# Side-chain requirements of a minibinder for acyl-coenzyme A thioesterase 13

The starting design was a 67-residue minibinder that sat with its β-sheet against loops of the target, acyl-coenzyme A thioesterase 13 from *Polysphondylium violaceum*. All structures and binding effects described here were computed, and none was measured.

Target sequence: MEKQTQEELNKIKEKLDGLLEKWIGFNQYDANLLSKIKLVKWEKGSVVYSMNVDPELCNMFGTLHGGAQATLVDVLGSMAIFSLDPTPNTIVPSVSVEISVNYASSAPRDSTVYIHSNCYKQGKNLVFTETTIKNDKDEVVCKGSHTKFVLKSKM

Starting design: QTAVERAVAKLRREYPGWTVNVFDIPPQFRGQFGEEFRDSKNPVYLIIVEDPDDPKAPAIIRPVREN

The binder's first strand formed backbone hydrogen bonds from Val22 to target Lys154 and from Asp24 to target Lys152, with binder Phe23 packed against the target between them. On one side, binder Pro26, Phe29 and Phe33 covered Val95 and Phe149 on the target's strands. On the other, binder Leu46, Ile48 and Glu50 lay along the target loop from Thr90 to Pro93, while binder Lys56 and Ile61 reached a target helix. Below, residues belong to the binder unless marked as the target's.

## The flanks of the interface

The first variant carried Gln32Arg, in the second helix, where the glutamine only grazed target Val95 and Ser96. It was a better predicted binder than the starting design, and the swap was kept. The arginine rested on target Val95 and hydrogen-bonded to the backbone of target Ser96. Its greater length probably brought a hydrogen-bond donor within reach of that strand.

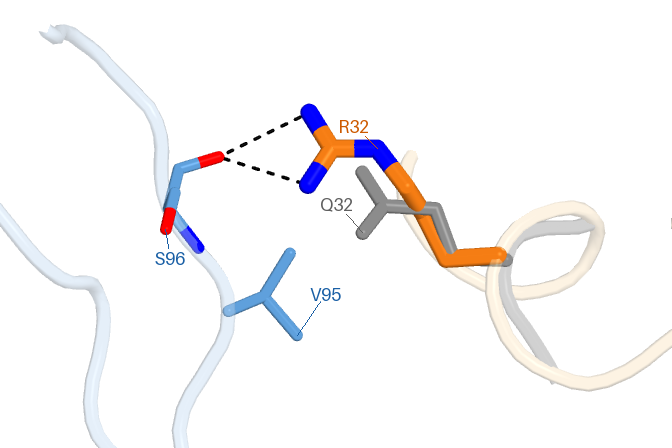
Gln32Arg beside target Val95 and Ser96, with the old side chain in gray, the new one in orange and target residues in blue. Throughout, dashed lines are the polar contacts of just the one model drawn; only those that persist from model to model count as bonds in the text.

On the opposite flank, Lys56Arg replaced a loop lysine that lay against target Glu21 and formed a salt bridge with it. This variant performed about as well in silico as the best design so far, and the lysine stayed. Arginine made the same contacts, suggesting that either long, positively charged side chain could serve.

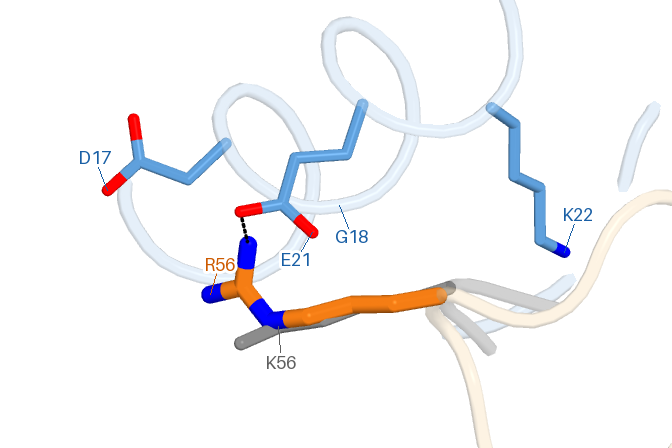
Lys56Arg with target Asp17, Gly18, Glu21 and Lys22.

## The first strand and nearby loops

Phe23Leu removed the aromatic ring that sat among target Pro93, Leu151, Lys152 and Ser153. The swap was predicted to destabilize the complex greatly and was discarded. Leucine touched the same target residues, although Ile48 lost its contact with target Ile91. The smaller, branched side chain probably filled the site less completely than a broad, flat ring, despite having the same neighbours.

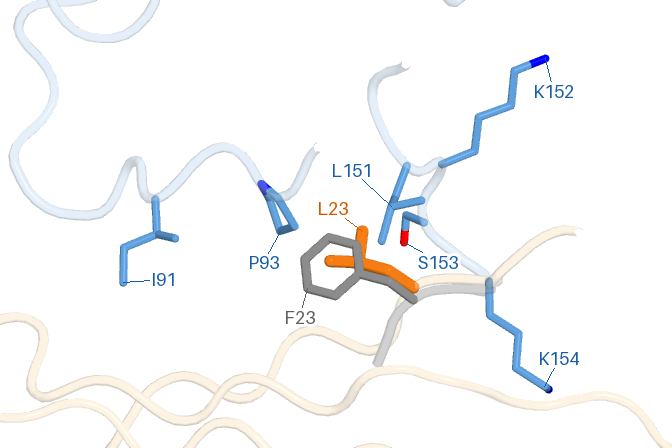
Phe23Leu among target Ile91, Pro93 and Leu151 to Lys154.

Phe23Val + Phe33His changed the same position along with a second-helix phenylalanine that rested on target Val95. The pair underperformed badly in silico against the best design so far. The binder could not be placed reliably on the target, so its new contacts were unknown. Lost bulk at position 23 was a plausible cause, given the leucine result, but the more polar histidine may also have suited target Val95 poorly.

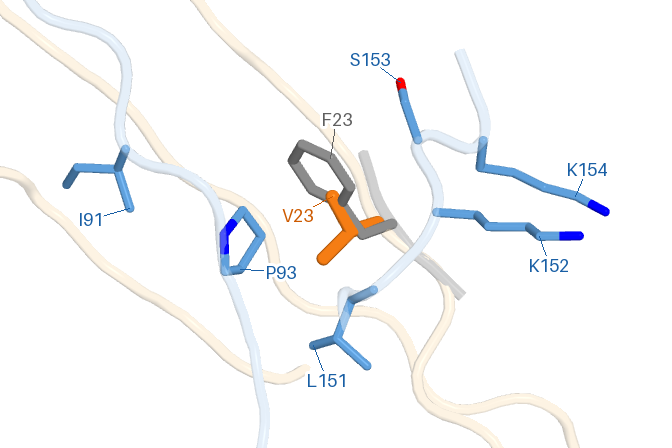
Phe23Val with target Ile91, Pro93 and Leu151 to Lys154.

In the loop after the first strand, Pro26Glu replaced a proline that leaned on target Phe149. The variant was expected to be a weaker binder, and proline was retained. Glutamate still reached target Phe149, so no missing contact explained the decline. A charged, flexible side chain may have been a poorer partner for the aromatic ring, or the loop may have needed proline's stiffness.

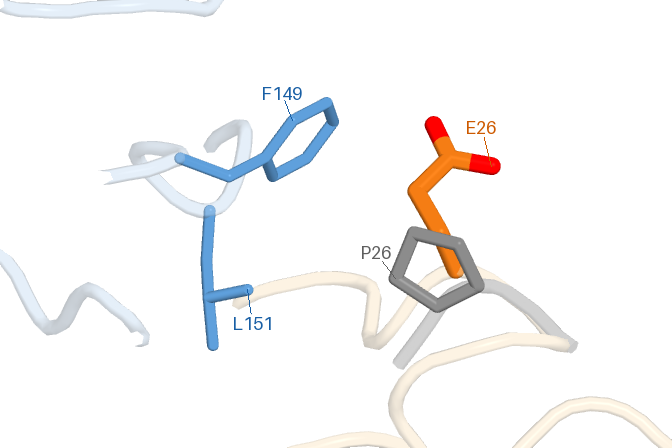
Pro26Glu next to target Phe149 and Leu151.

Pro26Tyr + Pro55Asp + Lys56Tyr altered two loops at once. Pro26 lay on target Phe149, Pro55 brushed target Gly18 and Lys22, and Lys56 paired with target Glu21. The result was a far poorer predicted binder, with no dependable bound arrangement. Removing both prolines may have loosened the loops, and tyrosine could not replace the lysine's charge, but these effects could not be separated.

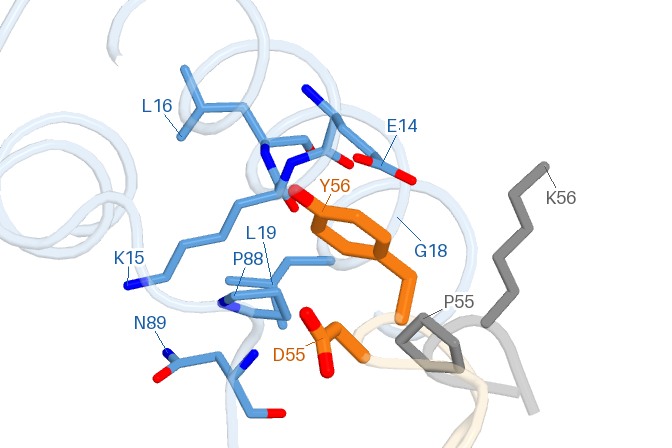
Lys56Tyr and Pro55Asp, laid onto the earlier design's pose, near target Glu14, Lys15, Leu16, Gly18, Leu19, Pro88 and Asn89.

Ile25Gly removed a loop side chain that made only glancing contact with target Leu151. This variant was expected to be a much weaker binder than the best design so far, and its position on the target became uncertain. So slight a contact did not explain the loss. Isoleucine may instead have supported the loop between Asp24 and Pro26, both of which met the target, whereas glycine would have left it flexible.

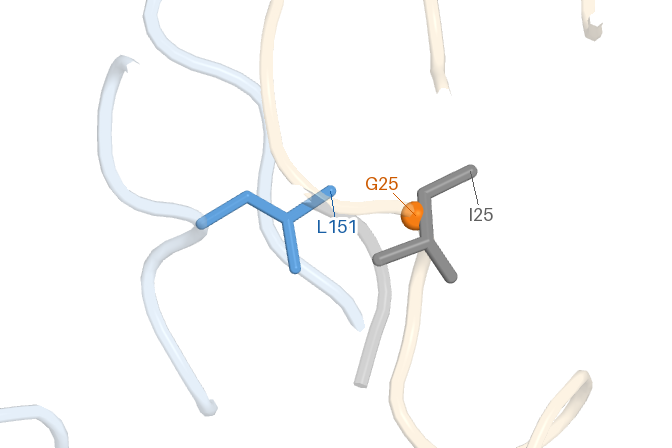
Ile25Gly beside target Leu151.

## The sheet against the target's loops

Glu50Asp shortened a second-strand residue that formed a salt bridge with target Lys22, lay against target Ile91 and hydrogen-bonded to its backbone. Predicted binding was essentially unchanged, and glutamate stayed. Aspartate kept only the salt bridge, and Ile48 also lost touch with target Ile91. A new hydrogen bond between the backbone of Ala57 and target Lys22 may have offset those losses.

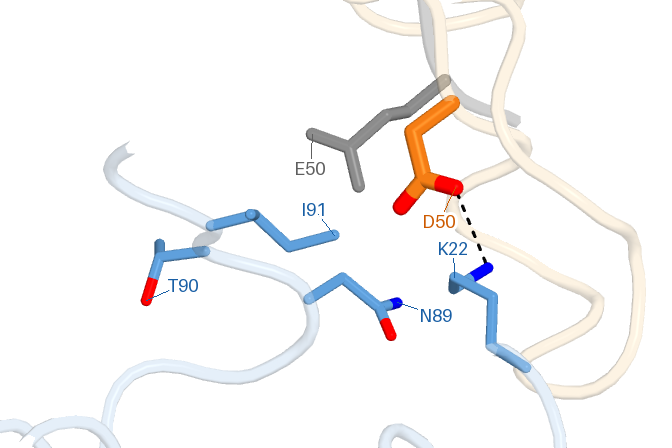
Glu50Asp with target Lys22, Asn89, Thr90 and Ile91.

Val22Thr introduced a hydroxyl group where valine touched target Lys154 and Met155 and shared a backbone hydrogen bond with the former. The swap was predicted to leave the complex about as stable as before and was not adopted. Threonine lost the contact with target Met155 but preserved those with target Lys154. The position probably worked mainly through its backbone, which either β-branched residue could hold in a strand.

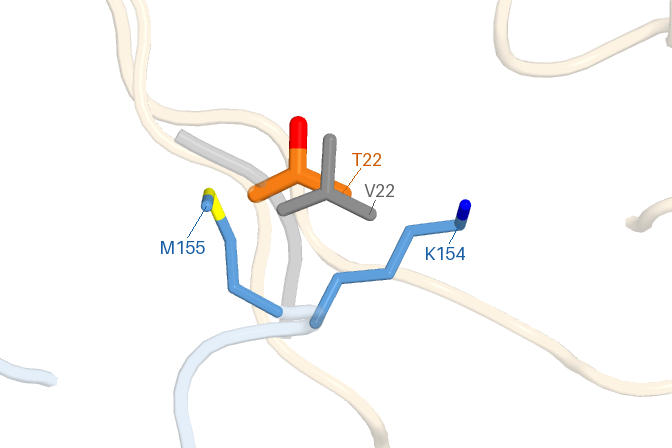
Val22Thr alongside target Lys154 and Met155.

Pro26Leu + Arg32Lys + Glu50Asp changed the proline on target Phe149, the arginine on target Val95 and Ser96, and the glutamate linking target Lys22 and Ile91. In silico, it underperformed the best design so far by a wide margin, and no trustworthy placement emerged. Since Glu50Asp alone had been tolerated, the loss of the proline or the arginine was the likelier cause, although the swaps could have acted together.

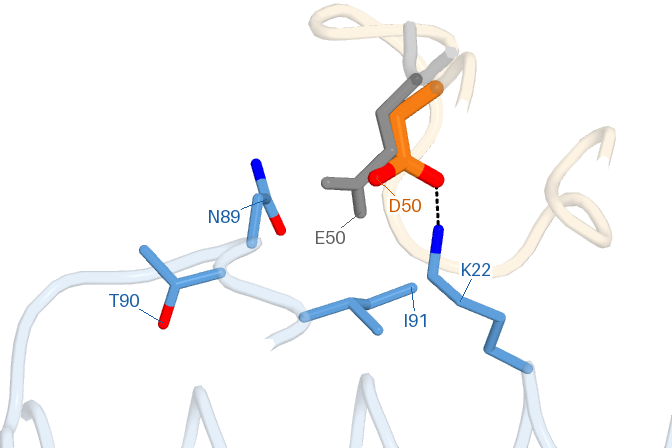
The Glu50Asp swap of this variant, with target Lys22, Asn89, Thr90 and Ile91.

Ile48Ser + Glu50Asp combined the same shortening near target Lys22 and Ile91 with replacement of an isoleucine that covered target Ile91 and Pro93. A large destabilization of the complex was predicted. Serine made no lasting contact with the target, and aspartate again kept only its salt bridge. Comparison with Glu50Asp alone pointed to Ile48Ser, at least in this pairing, probably because a small polar side chain left a hydrophobic patch uncovered.

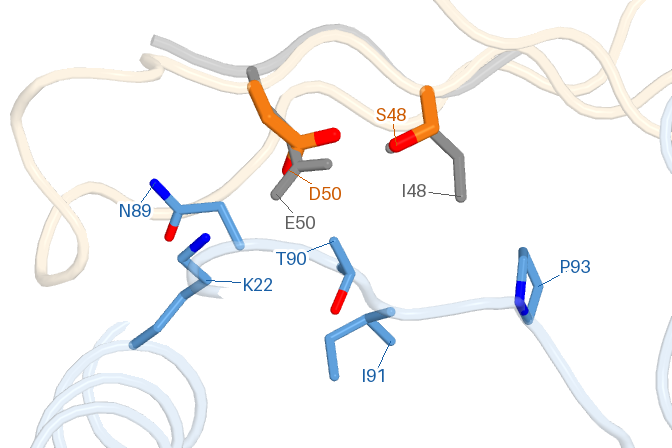
Ile48Ser and Glu50Asp facing target Lys22, Asn89, Thr90, Ile91 and Pro93.

Val22Gln + Leu46Phe + Glu50Trp enlarged the valine beside target Lys154 and Met155, the leucine on target Pro93, and the glutamate bonded to target Lys22 and Ile91. This was a poorer predicted binder, so the best design so far still carried only Gln32Arg. Gln22 held on to target Lys154, Phe46 remained on target Pro93, and Phe23 gained target Val92. Trp50 lay against target Asn89 and Ile91 without the former salt bridge or hydrogen bond, while Ile48 lost target Pro93. The missing polar bonds, or crowding along the second strand, may have outweighed the added packing.

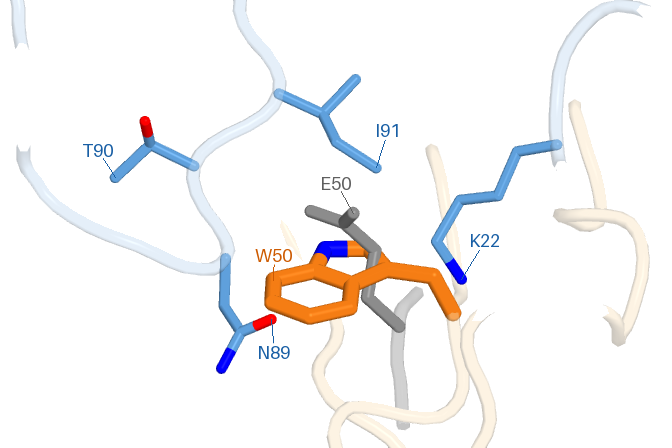
Glu50Trp near target Lys22, Asn89, Thr90 and Ile91.

Phe23Trp + Asp54Leu changed the ring lying among target Pro93, Leu151, Lys152 and Ser153, together with a loop aspartate that had no persistent target contact. The variant outperformed the best design so far in silico, and both swaps were carried forward. Tryptophan kept the phenylalanine's partners and added target Val92, while Leu54 did not engage the target. Fuller packing by the larger ring would fit the earlier leucine and valine results, although neither swap was tested alone.

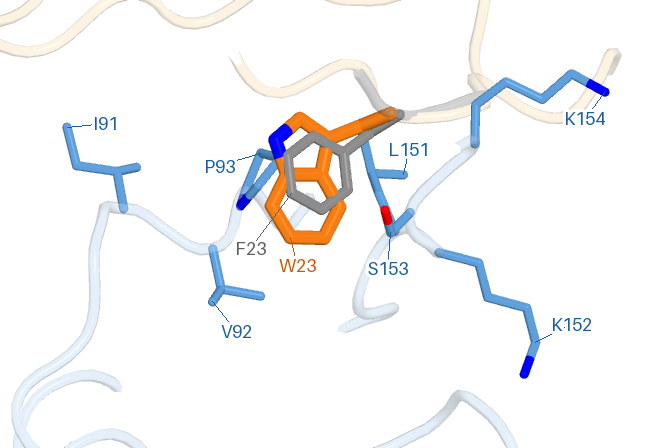
Phe23Trp among target Ile91 to Pro93 and Leu151 to Lys154.

## The margins of the sheet

Thr19Ser + Val20Tyr + Asn21Tyr altered a stretch of the first strand with no steady hold on the target. It was expected to be a far weaker binder, and its bound position could not be established. Direct contacts offered no explanation. The adjacent tyrosines may have disturbed the binder's own packing or obstructed the strand's approach to the target.

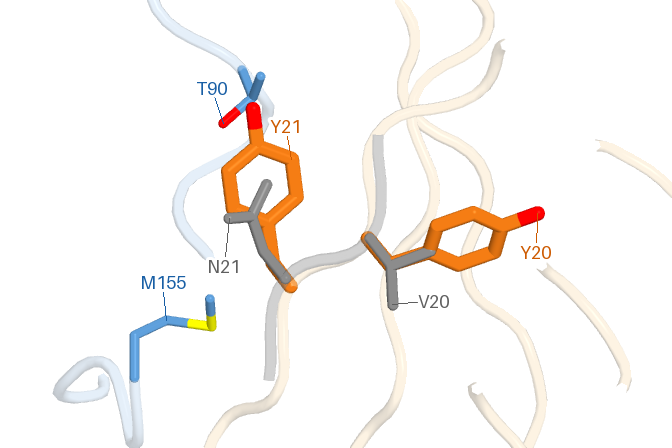
Val20Tyr and Asn21Tyr, laid onto the earlier design's pose, with target Thr90 and Met155.

In Gln1Leu + Thr19Ile + Ile61Leu, the glutamine and threonine being replaced lacked consistent target contacts, while the third-strand isoleucine rested on target Phe26. Together the swaps were predicted to stabilize the complex, and all were kept. Ile19 now reached target Thr90, Leu61 stayed on target Phe26, and Leu1 found no regular partner. The added packing at position 19 was a plausible source of the gain, but a better fit at position 61 or an indirect effect of Leu1 could not be excluded.

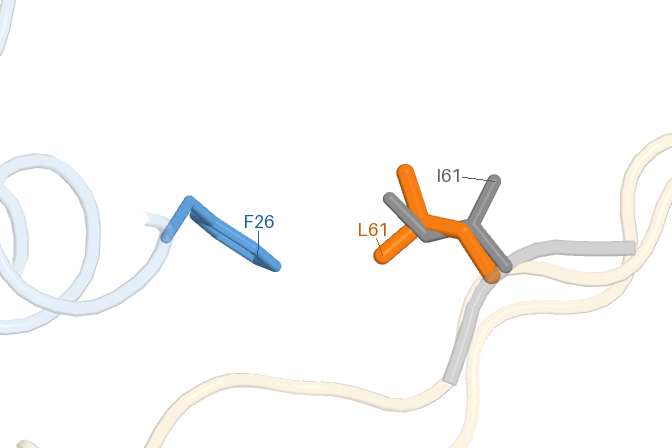
Ile61Leu against target Phe26.

Ile19Glu + Ile25Ser put polar residues in place of the isoleucine on target Thr90 and the one skimming target Leu151. A much poorer predicted binder resulted, and neither swap was retained. Glu19 scarcely reached target Thr90, Ser25 still only skimmed target Leu151, and Phe33 shifted from target Val95 to target Leu151. That shift, like the Ile25Gly result, suggested a supporting role for Ile25, although reduced packing at position 19 may have contributed.

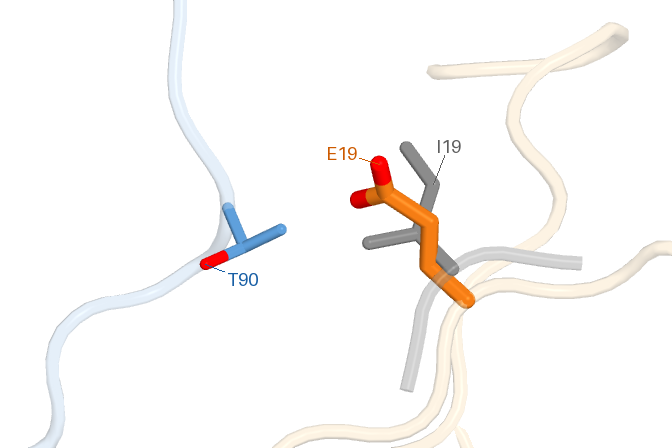
Ile19Glu beside target Thr90.

## The interface as a whole

The best design overall carried Gln1Leu + Thr19Ile + Phe23Trp + Gln32Arg + Asp54Leu + Ile61Leu. It was a far better predicted binder than the starting design, and its interface was modelled with confidence.

Final design: LTAVERAVAKLRREYPGWIVNVWDIPPQFRGRFGEEFRDSKNPVYLIIVEDPDLPKAPAILRPVREN

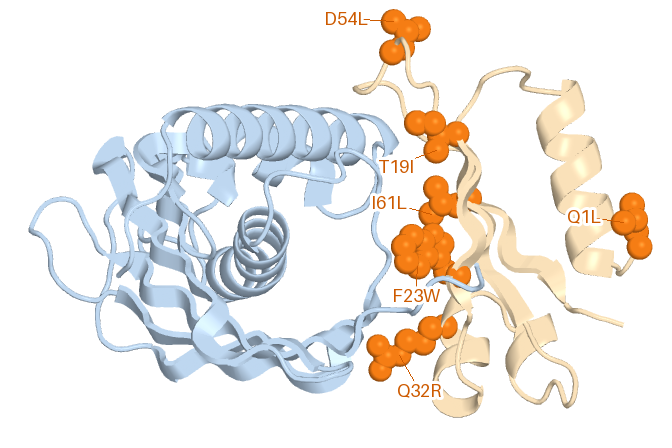
The final complex, with the target in pale blue, the binder in pale orange and side chains that differ from the start as orange spheres.

The predictions favored a binder strand paired with the backbone of target Lys152 and Lys154, bearing a large aromatic residue at position 23 against target Pro93 and Leu151. Around this centre they favored hydrophobic cover: Leu46 and Ile48 on the target loop containing Ile91 and Pro93, and Pro26, Phe29 and Phe33 over target Val95 and Phe149. The best design also placed aliphatic side chains at positions 19 and 61, on target Thr90 and Phe26 respectively.

Among the polar contacts, arginine at position 32, reaching the backbone of target Ser96, gave the only predicted gain traced to a single swap. Either acidic residue at position 50 suited target Lys22, lysine or arginine at position 56 suited target Glu21, and position 22 accepted valine or threonine. The changes to avoid, some seen only in combination, were a smaller side chain at position 23, a small polar one at 48, bulky rings at 20 and 21, and the loss of Ile25 or Pro26.